User: What surface does this minibinder cover on its target, a PIN domain-containing protein from Algoriphagus?

Target: MKIFFDVNVVLDIAIKRTKDPGIFNKLTFALESGKIKGYVTTGLIQTVSYFLLKYLDYNKTREILTIIVPMFHFLDGDEKDILNALRMDSKDIEDAIFYQISLSNQIDAIVTSDRDFLKLSNTYLPVLTPEELVRRLD

Starting binder: MSEEDLAFLYAFARRLAKGLTGGSEEDVKAAVKRLYGDDDISDEELDRLVERAREAYERVMARQ

Backbone model:
Amino acid sequence: MKIFFDVNVVLDIAIKRTKDPGIFNKLTFALESGKIKGYVTTGLIQTVSYFLLKYLDYNKTREILTIIVPMFHFLDGDEKDILNALRMDSKDIEDAIFYQISLSNQIDAIVTSDRDFLKLSNTYLPVLTPEELVRRLD
Amino acid sequence: MSEEDLAFLYAFARRLAKGLTGGSEEDVKAAVKRLYGDDDISDEELDRLVERAREAYERVMARQ
């Protein structure tokens, strides 16, 4: 099962800042065992890096990125994905871009904690909370 | 530390060791020490922590 991971979920795995660490531990173990295949983009990692630097120093940020980057597969987007994202009725251009890249690459679901991103969910490409995804893995 | 906490620690230590070096058992031990963050941990205590973490990781992975 191919899962696209949003910035907030990657951050919660990386630095365990969540109120419910058990859910993110289960996602981490699912990635580690190969039960799911996790997907991100290079641009997503740039955004993750930006946020990590707000909480941590440079060396700690590099350490964490060294750990988490190999956990994921990387998708490329192109002009078509961006133009399709701009046609969406979404307030968050980055979320719309991730959605369109996921759609173009046969992703089975997107995992996010962002309420606005969850509203993009449909039958073609489900957008799930971490809890909803973990329930589907059991 | 719970079984899941130990398994998570070992999973992250493996990846840190492999990303920075060749991923040897010595490299994993050093990574566990860095990630655990207790600079005062004795070598004997660290060896026990690494063994417990590896065993927890193996049990968790077997249940996946």

Expert: It covers a mostly helical patch, where the target's hydrophobic Phe29, Ile67 and Met71 lie alongside its acidic Glu32 and Glu63. The structures and binding changes here are all computed, and none is measured. Each step is compared with the parent sequence, meaning the best design up to that point.

User: The first step puts isoleucine in place of Phe12, which rests against the target's Ile13 and Ile67 from the binder's first helix. What happens?

Expert: The variant is predicted to bind much more weakly, with no reliable placement on the target. Isoleucine is also hydrophobic, but probably lacks the ring's reach and breadth.

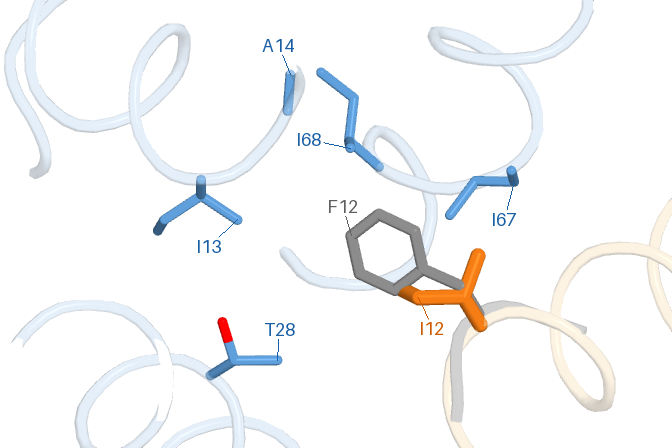
Isoleucine in place of Phe12 near target Ile13 and Ile67, with the old side chain gray, the new one orange and target residues blue. Each close-up shows one of several predicted models, with close polar atoms joined by dashes; the description keeps to bonds found in a majority of the models.

User: What about alanine in place of Gly19, which grazes target Thr66 from the same helix?

Expert: Predicted binding is about the same, so glycine stays. Alanine also just brushes Thr66, and its methyl apparently adds little.

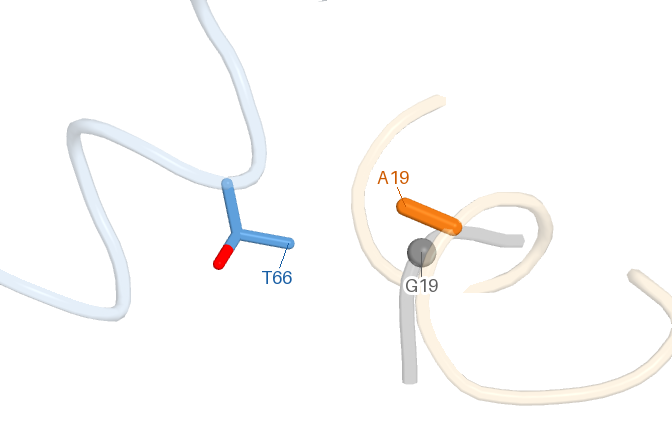
Alanine in place of Gly19, beside target Thr66.

User: Next come glutamine in place of Arg15, isoleucine in place of Leu20 and glutamine in place of Met61. On the target, Arg15 forms a salt bridge with Glu32 and lies against Ile67 and Met71, Leu20 touches Thr66, and Met61 meets Phe29, Glu32 and Ser33.

Expert: This design is expected to bind far more weakly, and where it would sit is uncertain. Losing arginine's charge and methionine's hydrophobic surface could both hurt, but the substitutions cannot be judged separately.

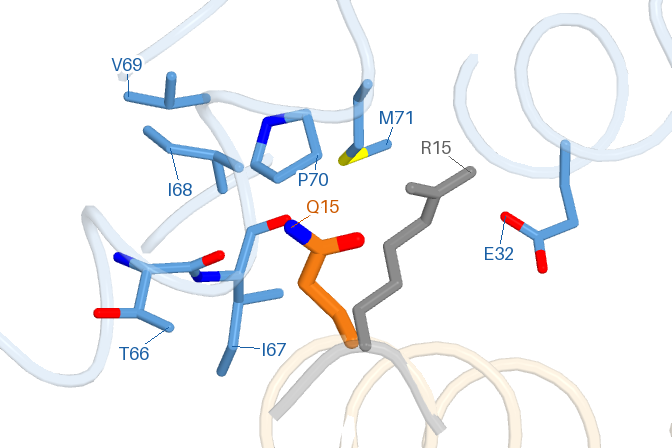
Glutamine in place of Arg15, overlaid on the earlier pose near target Glu32, Ile67 and Met71.

User: And leucine in place of Ala11, which only skims target Glu32 from the first helix?

Expert: That is predicted to bind more tightly and becomes the parent sequence. Leucine reaches the target's Thr28, Phe29 and Glu32, likely filling space that alanine leaves empty. Binder Phe12 also gains target Met71, while binder Met61 loses target Ser33.

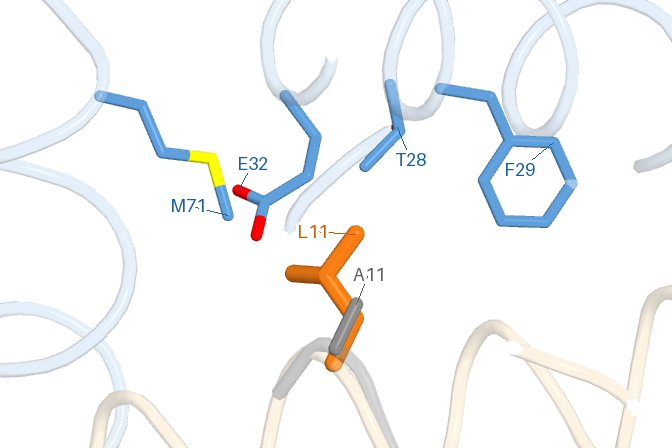
Leucine in place of Ala11, among target Thr28, Phe29 and Glu32.

User: In the binder's third helix, Val60 leans on target Phe29. How does isoleucine in place of it fare?

Expert: Modelled binding is essentially unchanged, and valine remains for now. Isoleucine meets the same ring, suggesting either branched side chain serves.

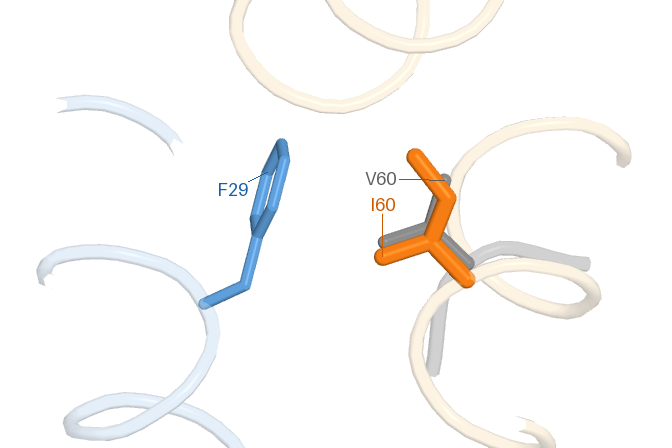
Isoleucine in place of Val60, beside target Phe29.

User: Next door, Met61 now touches target Phe29 and Glu32. What does phenylalanine in place of Met61 do?

Expert: The result is predicted to bind much more weakly. The ring keeps both partners, but the binder's Glu4 and Ala7 leave target Phe29, and its Asp5 loses a salt bridge to target Lys16. Binder Arg15 gains contacts with target Ile67 and Pro70, so the rigid ring may be tilting the whole binder.

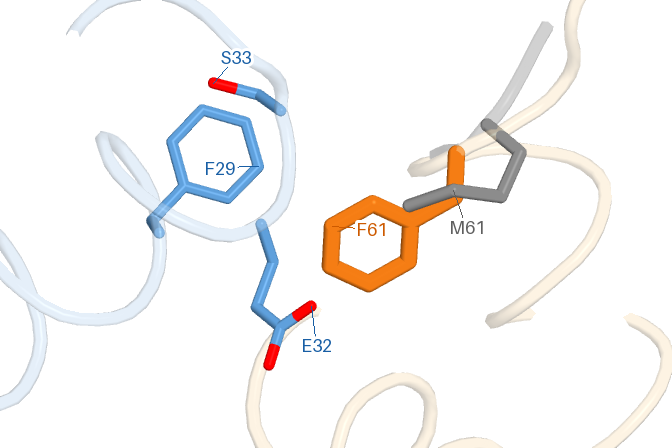
Phenylalanine in place of Met61, with the old binder overlaid on the new pose near target Phe29, Glu32 and Ser33.

User: And tryptophan in place of that same Met61?

Expert: It too is predicted to bind more weakly, so methionine stays. Tryptophan reaches target Ser33 as well, yet the binder's Glu4, Asp5 and Ala7 suffer the same losses. The larger ring costs less than phenylalanine, so flexibility may matter more here than size alone.

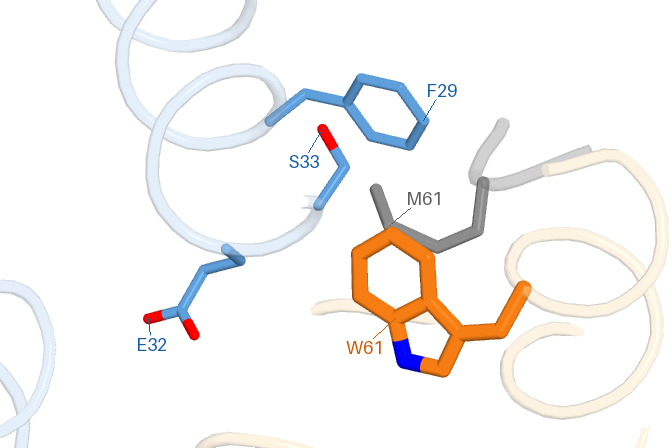
Tryptophan in place of Met61, near target Phe29, Glu32 and Ser33.

User: Early in the first helix, Glu4 lies against target Phe29. What about arginine in place of Glu4?

Expert: The model has it binding more weakly. Arginine contacts target Asn25 instead, and binder Leu11 loses target Thr28. A positive charge may be unwelcome so near target Lys26.

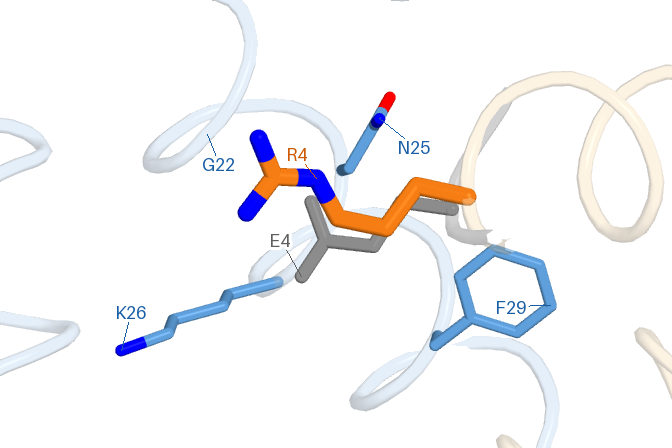
Arginine in place of Glu4, near target Asn25, Lys26 and Phe29.

User: Now take glutamine in place of Glu4, asparagine in place of Arg34 and histidine in place of Gln64. Arg34, in the second helix, pairs with target Glu63, and the terminal Gln64 touches target Phe29 and Ser33.

Expert: Together they are predicted to bind more weakly. Gln4 only grazes target Asn25 and Phe29, Asn34 trades the salt bridge for hydrogen bonds to target Lys60 and Glu63, and His64 keeps only Phe29. The lost charges may matter, though no single cause is isolated.

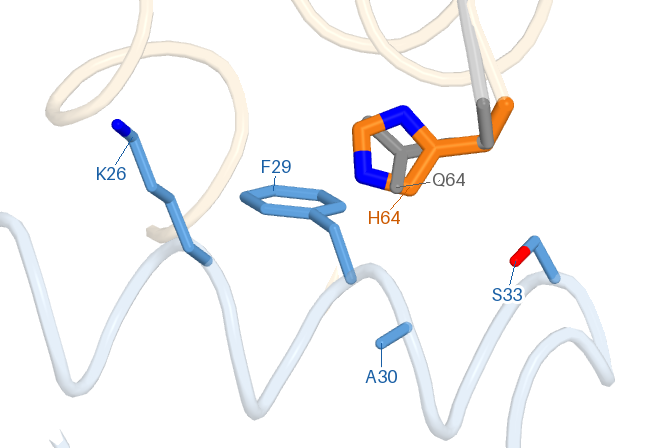
Histidine in place of Gln64, near target Phe29 and Ser33.

User: Arg14, in the first helix, forms a salt bridge with target Glu32. What follows from tyrosine in place of Arg14?

Expert: Little changes in predicted binding, and arginine is retained. Tyrosine makes no lasting target contact, so this bridge seems dispensable, perhaps because binder Arg15 also pairs with Glu32.

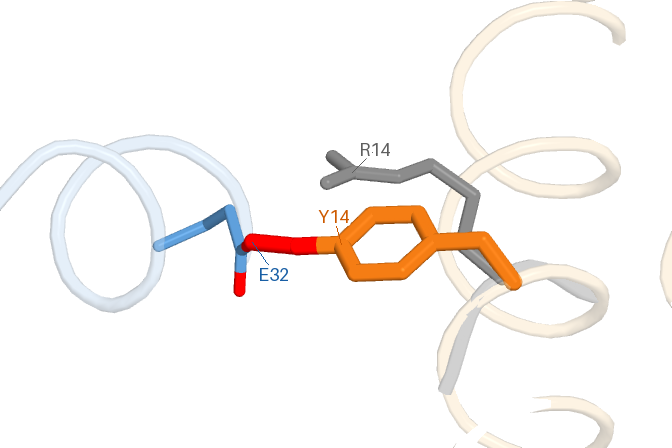
Tyrosine in place of Arg14, near target Glu32.

User: From the third helix, Tyr57 lies against that glutamate and hydrogen-bonds to it. What about arginine in place of Tyr57?

Expert: This variant is predicted to bind far more weakly, and it finds no dependable position. Although arginine complements the glutamate's charge, it probably cannot reproduce the ring's fit and hydroxyl placement.

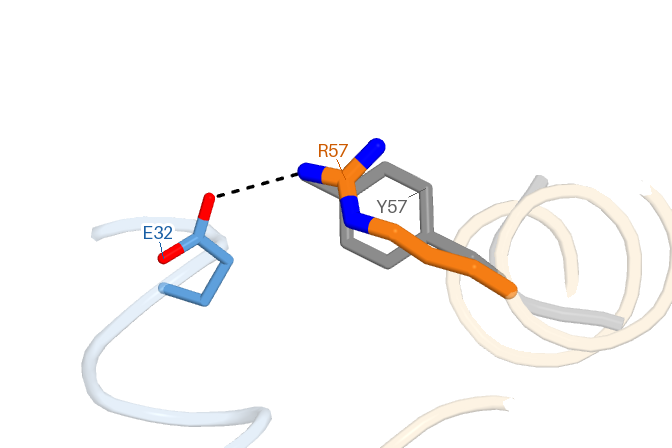
Arginine in place of Tyr57, near target Glu32.

User: Phe8, in the first helix, spans the target's Lys16, Asn25, Thr28 and Phe29. How does valine in place of Phe8 do?

Expert: It is predicted to bind more tightly, making it the new parent sequence. Valine keeps only Asn25 and Phe29, while binder Leu11 loses target Phe29 and binder Phe12 loses target Met71. The contacts don't explain the gain, though the ring may be crowded here.

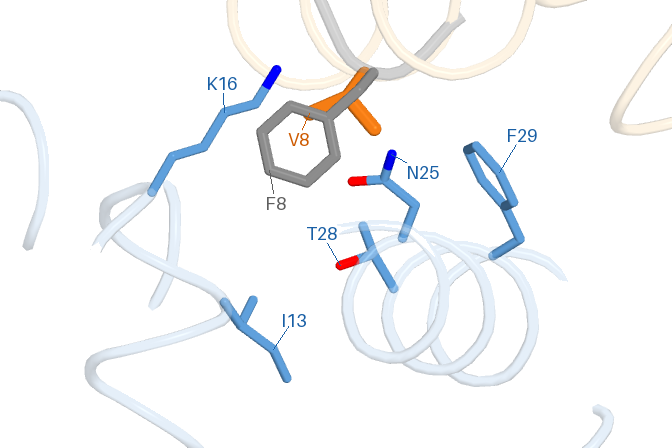
Valine in place of Phe8, near target Lys16, Asn25, Thr28 and Phe29.

User: The next step has leucine in place of that Val8, arginine in place of Leu20 and isoleucine in place of Val60. Leu20 now has no persistent target contact, and Val60 still meets target Phe29.

Expert: The combination is expected to bind more tightly, and all three are carried forward. Leu8 adds target Thr28, Arg20 forms a salt bridge with target Glu63, and Ile60 stays on Phe29. Binder Leu11 and Phe12 regain their lost partners. Isoleucine alone made little difference earlier, which points to the other substitutions without separating them.

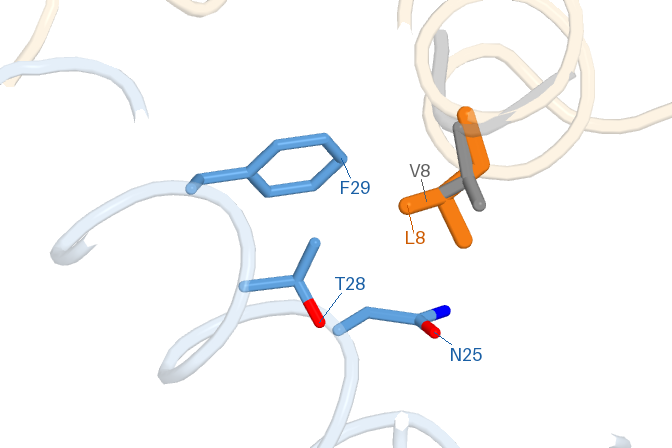
Leucine in place of Val8, against target Asn25, Thr28 and Phe29.

User: What about tryptophan in place of Asp5, the first-helix partner of target Lys16?

Expert: That one is predicted to bind more weakly. Tryptophan finds no stable target contact, so it likely gives up the salt bridge for nothing.

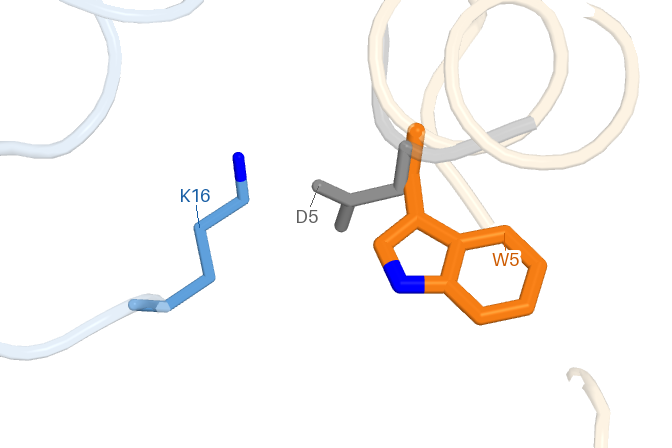
Tryptophan in place of Asp5, near target Lys16.

User: Consider asparagine in place of Ala7, valine in place of Leu8 and tyrosine in place of Leu16. On the target, Ala7 touches Phe29, Leu8 covers Asn25, Thr28 and Phe29, and Leu16 meets Glu63, Thr66 and Ile67.

Expert: The prediction is that it binds much more weakly, with no trustworthy arrangement of the complex. Valine was accommodated earlier, so suspicion falls on the polar asparagine or bulky tyrosine, though neither is tested alone.

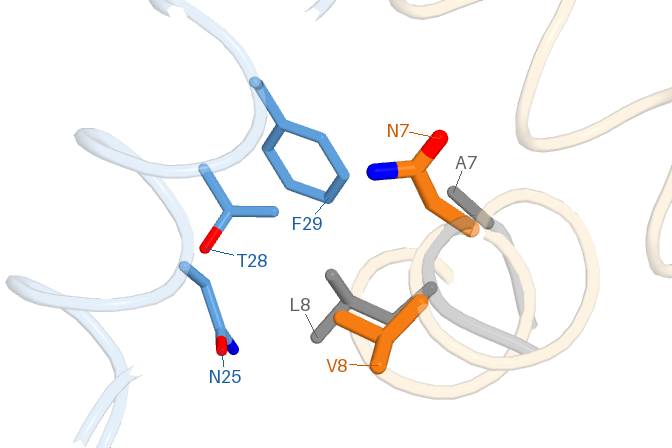
Valine in place of Leu8 and asparagine in place of Ala7, overlaid on the earlier pose near target Asn25, Thr28 and Phe29.

User: And histidine in place of Leu8, alanine in place of Gly19 and valine in place of Leu35? Gly19 still skims target Thr66, and Leu35, in the second helix, touches target Ile67.

Expert: This set is predicted to bind more weakly. His8 keeps only target Phe29, Ala19 still skims Thr66, and Val35 leaves Ile67, just brushing target Lys60. Alanine alone was neutral earlier, so lost packing from either leucine is the likelier cause.

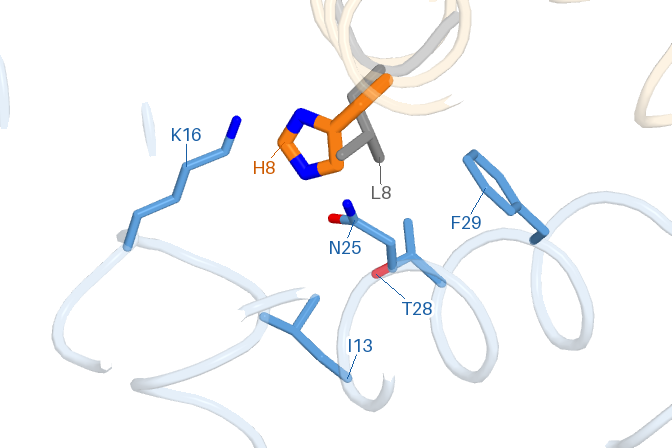
Histidine in place of Leu8, near target Asn25, Thr28 and Phe29.

User: Which design comes out best, and what does this target want?

Expert: The best carries Leu8, Leu11, Arg20 and Ile60, and is predicted to bind much more tightly than the starting binder.

Final binder: MSEEDLALLYLFARRLAKGRTGGSEEDVKAAVKRLYGDDDISDEELDRLVERAREAYERIMARQ

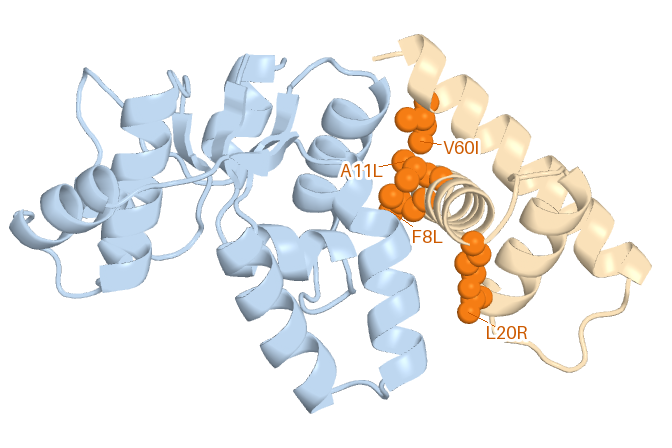
The final complex, with the target pale blue, the binder pale orange and side chains that differ from the start as orange spheres.

The predictions favor aliphatic side chains around target Phe29: leucine at binder position 11, leucine or valine at 8, valine or isoleucine at 60, and flexible methionine at 61. They also favor keeping the binder's Phe12 against target Ile67 and Met71, its Tyr57 on target Glu32, and its acidic Glu4 and Asp5 near target Asn25 and Lys16.

Support for binder Arg15 at target Glu32, Arg20 and Arg34 at target Glu63, and Leu16 and Leu35 at target Ile67 is less certain, since those positions change only in combinations. Binder positions 14 and 19 appear more tolerant. The predictions argue against rings at 8 or 61, isoleucine at 12, tryptophan at 5, and arginine at 4 or 57.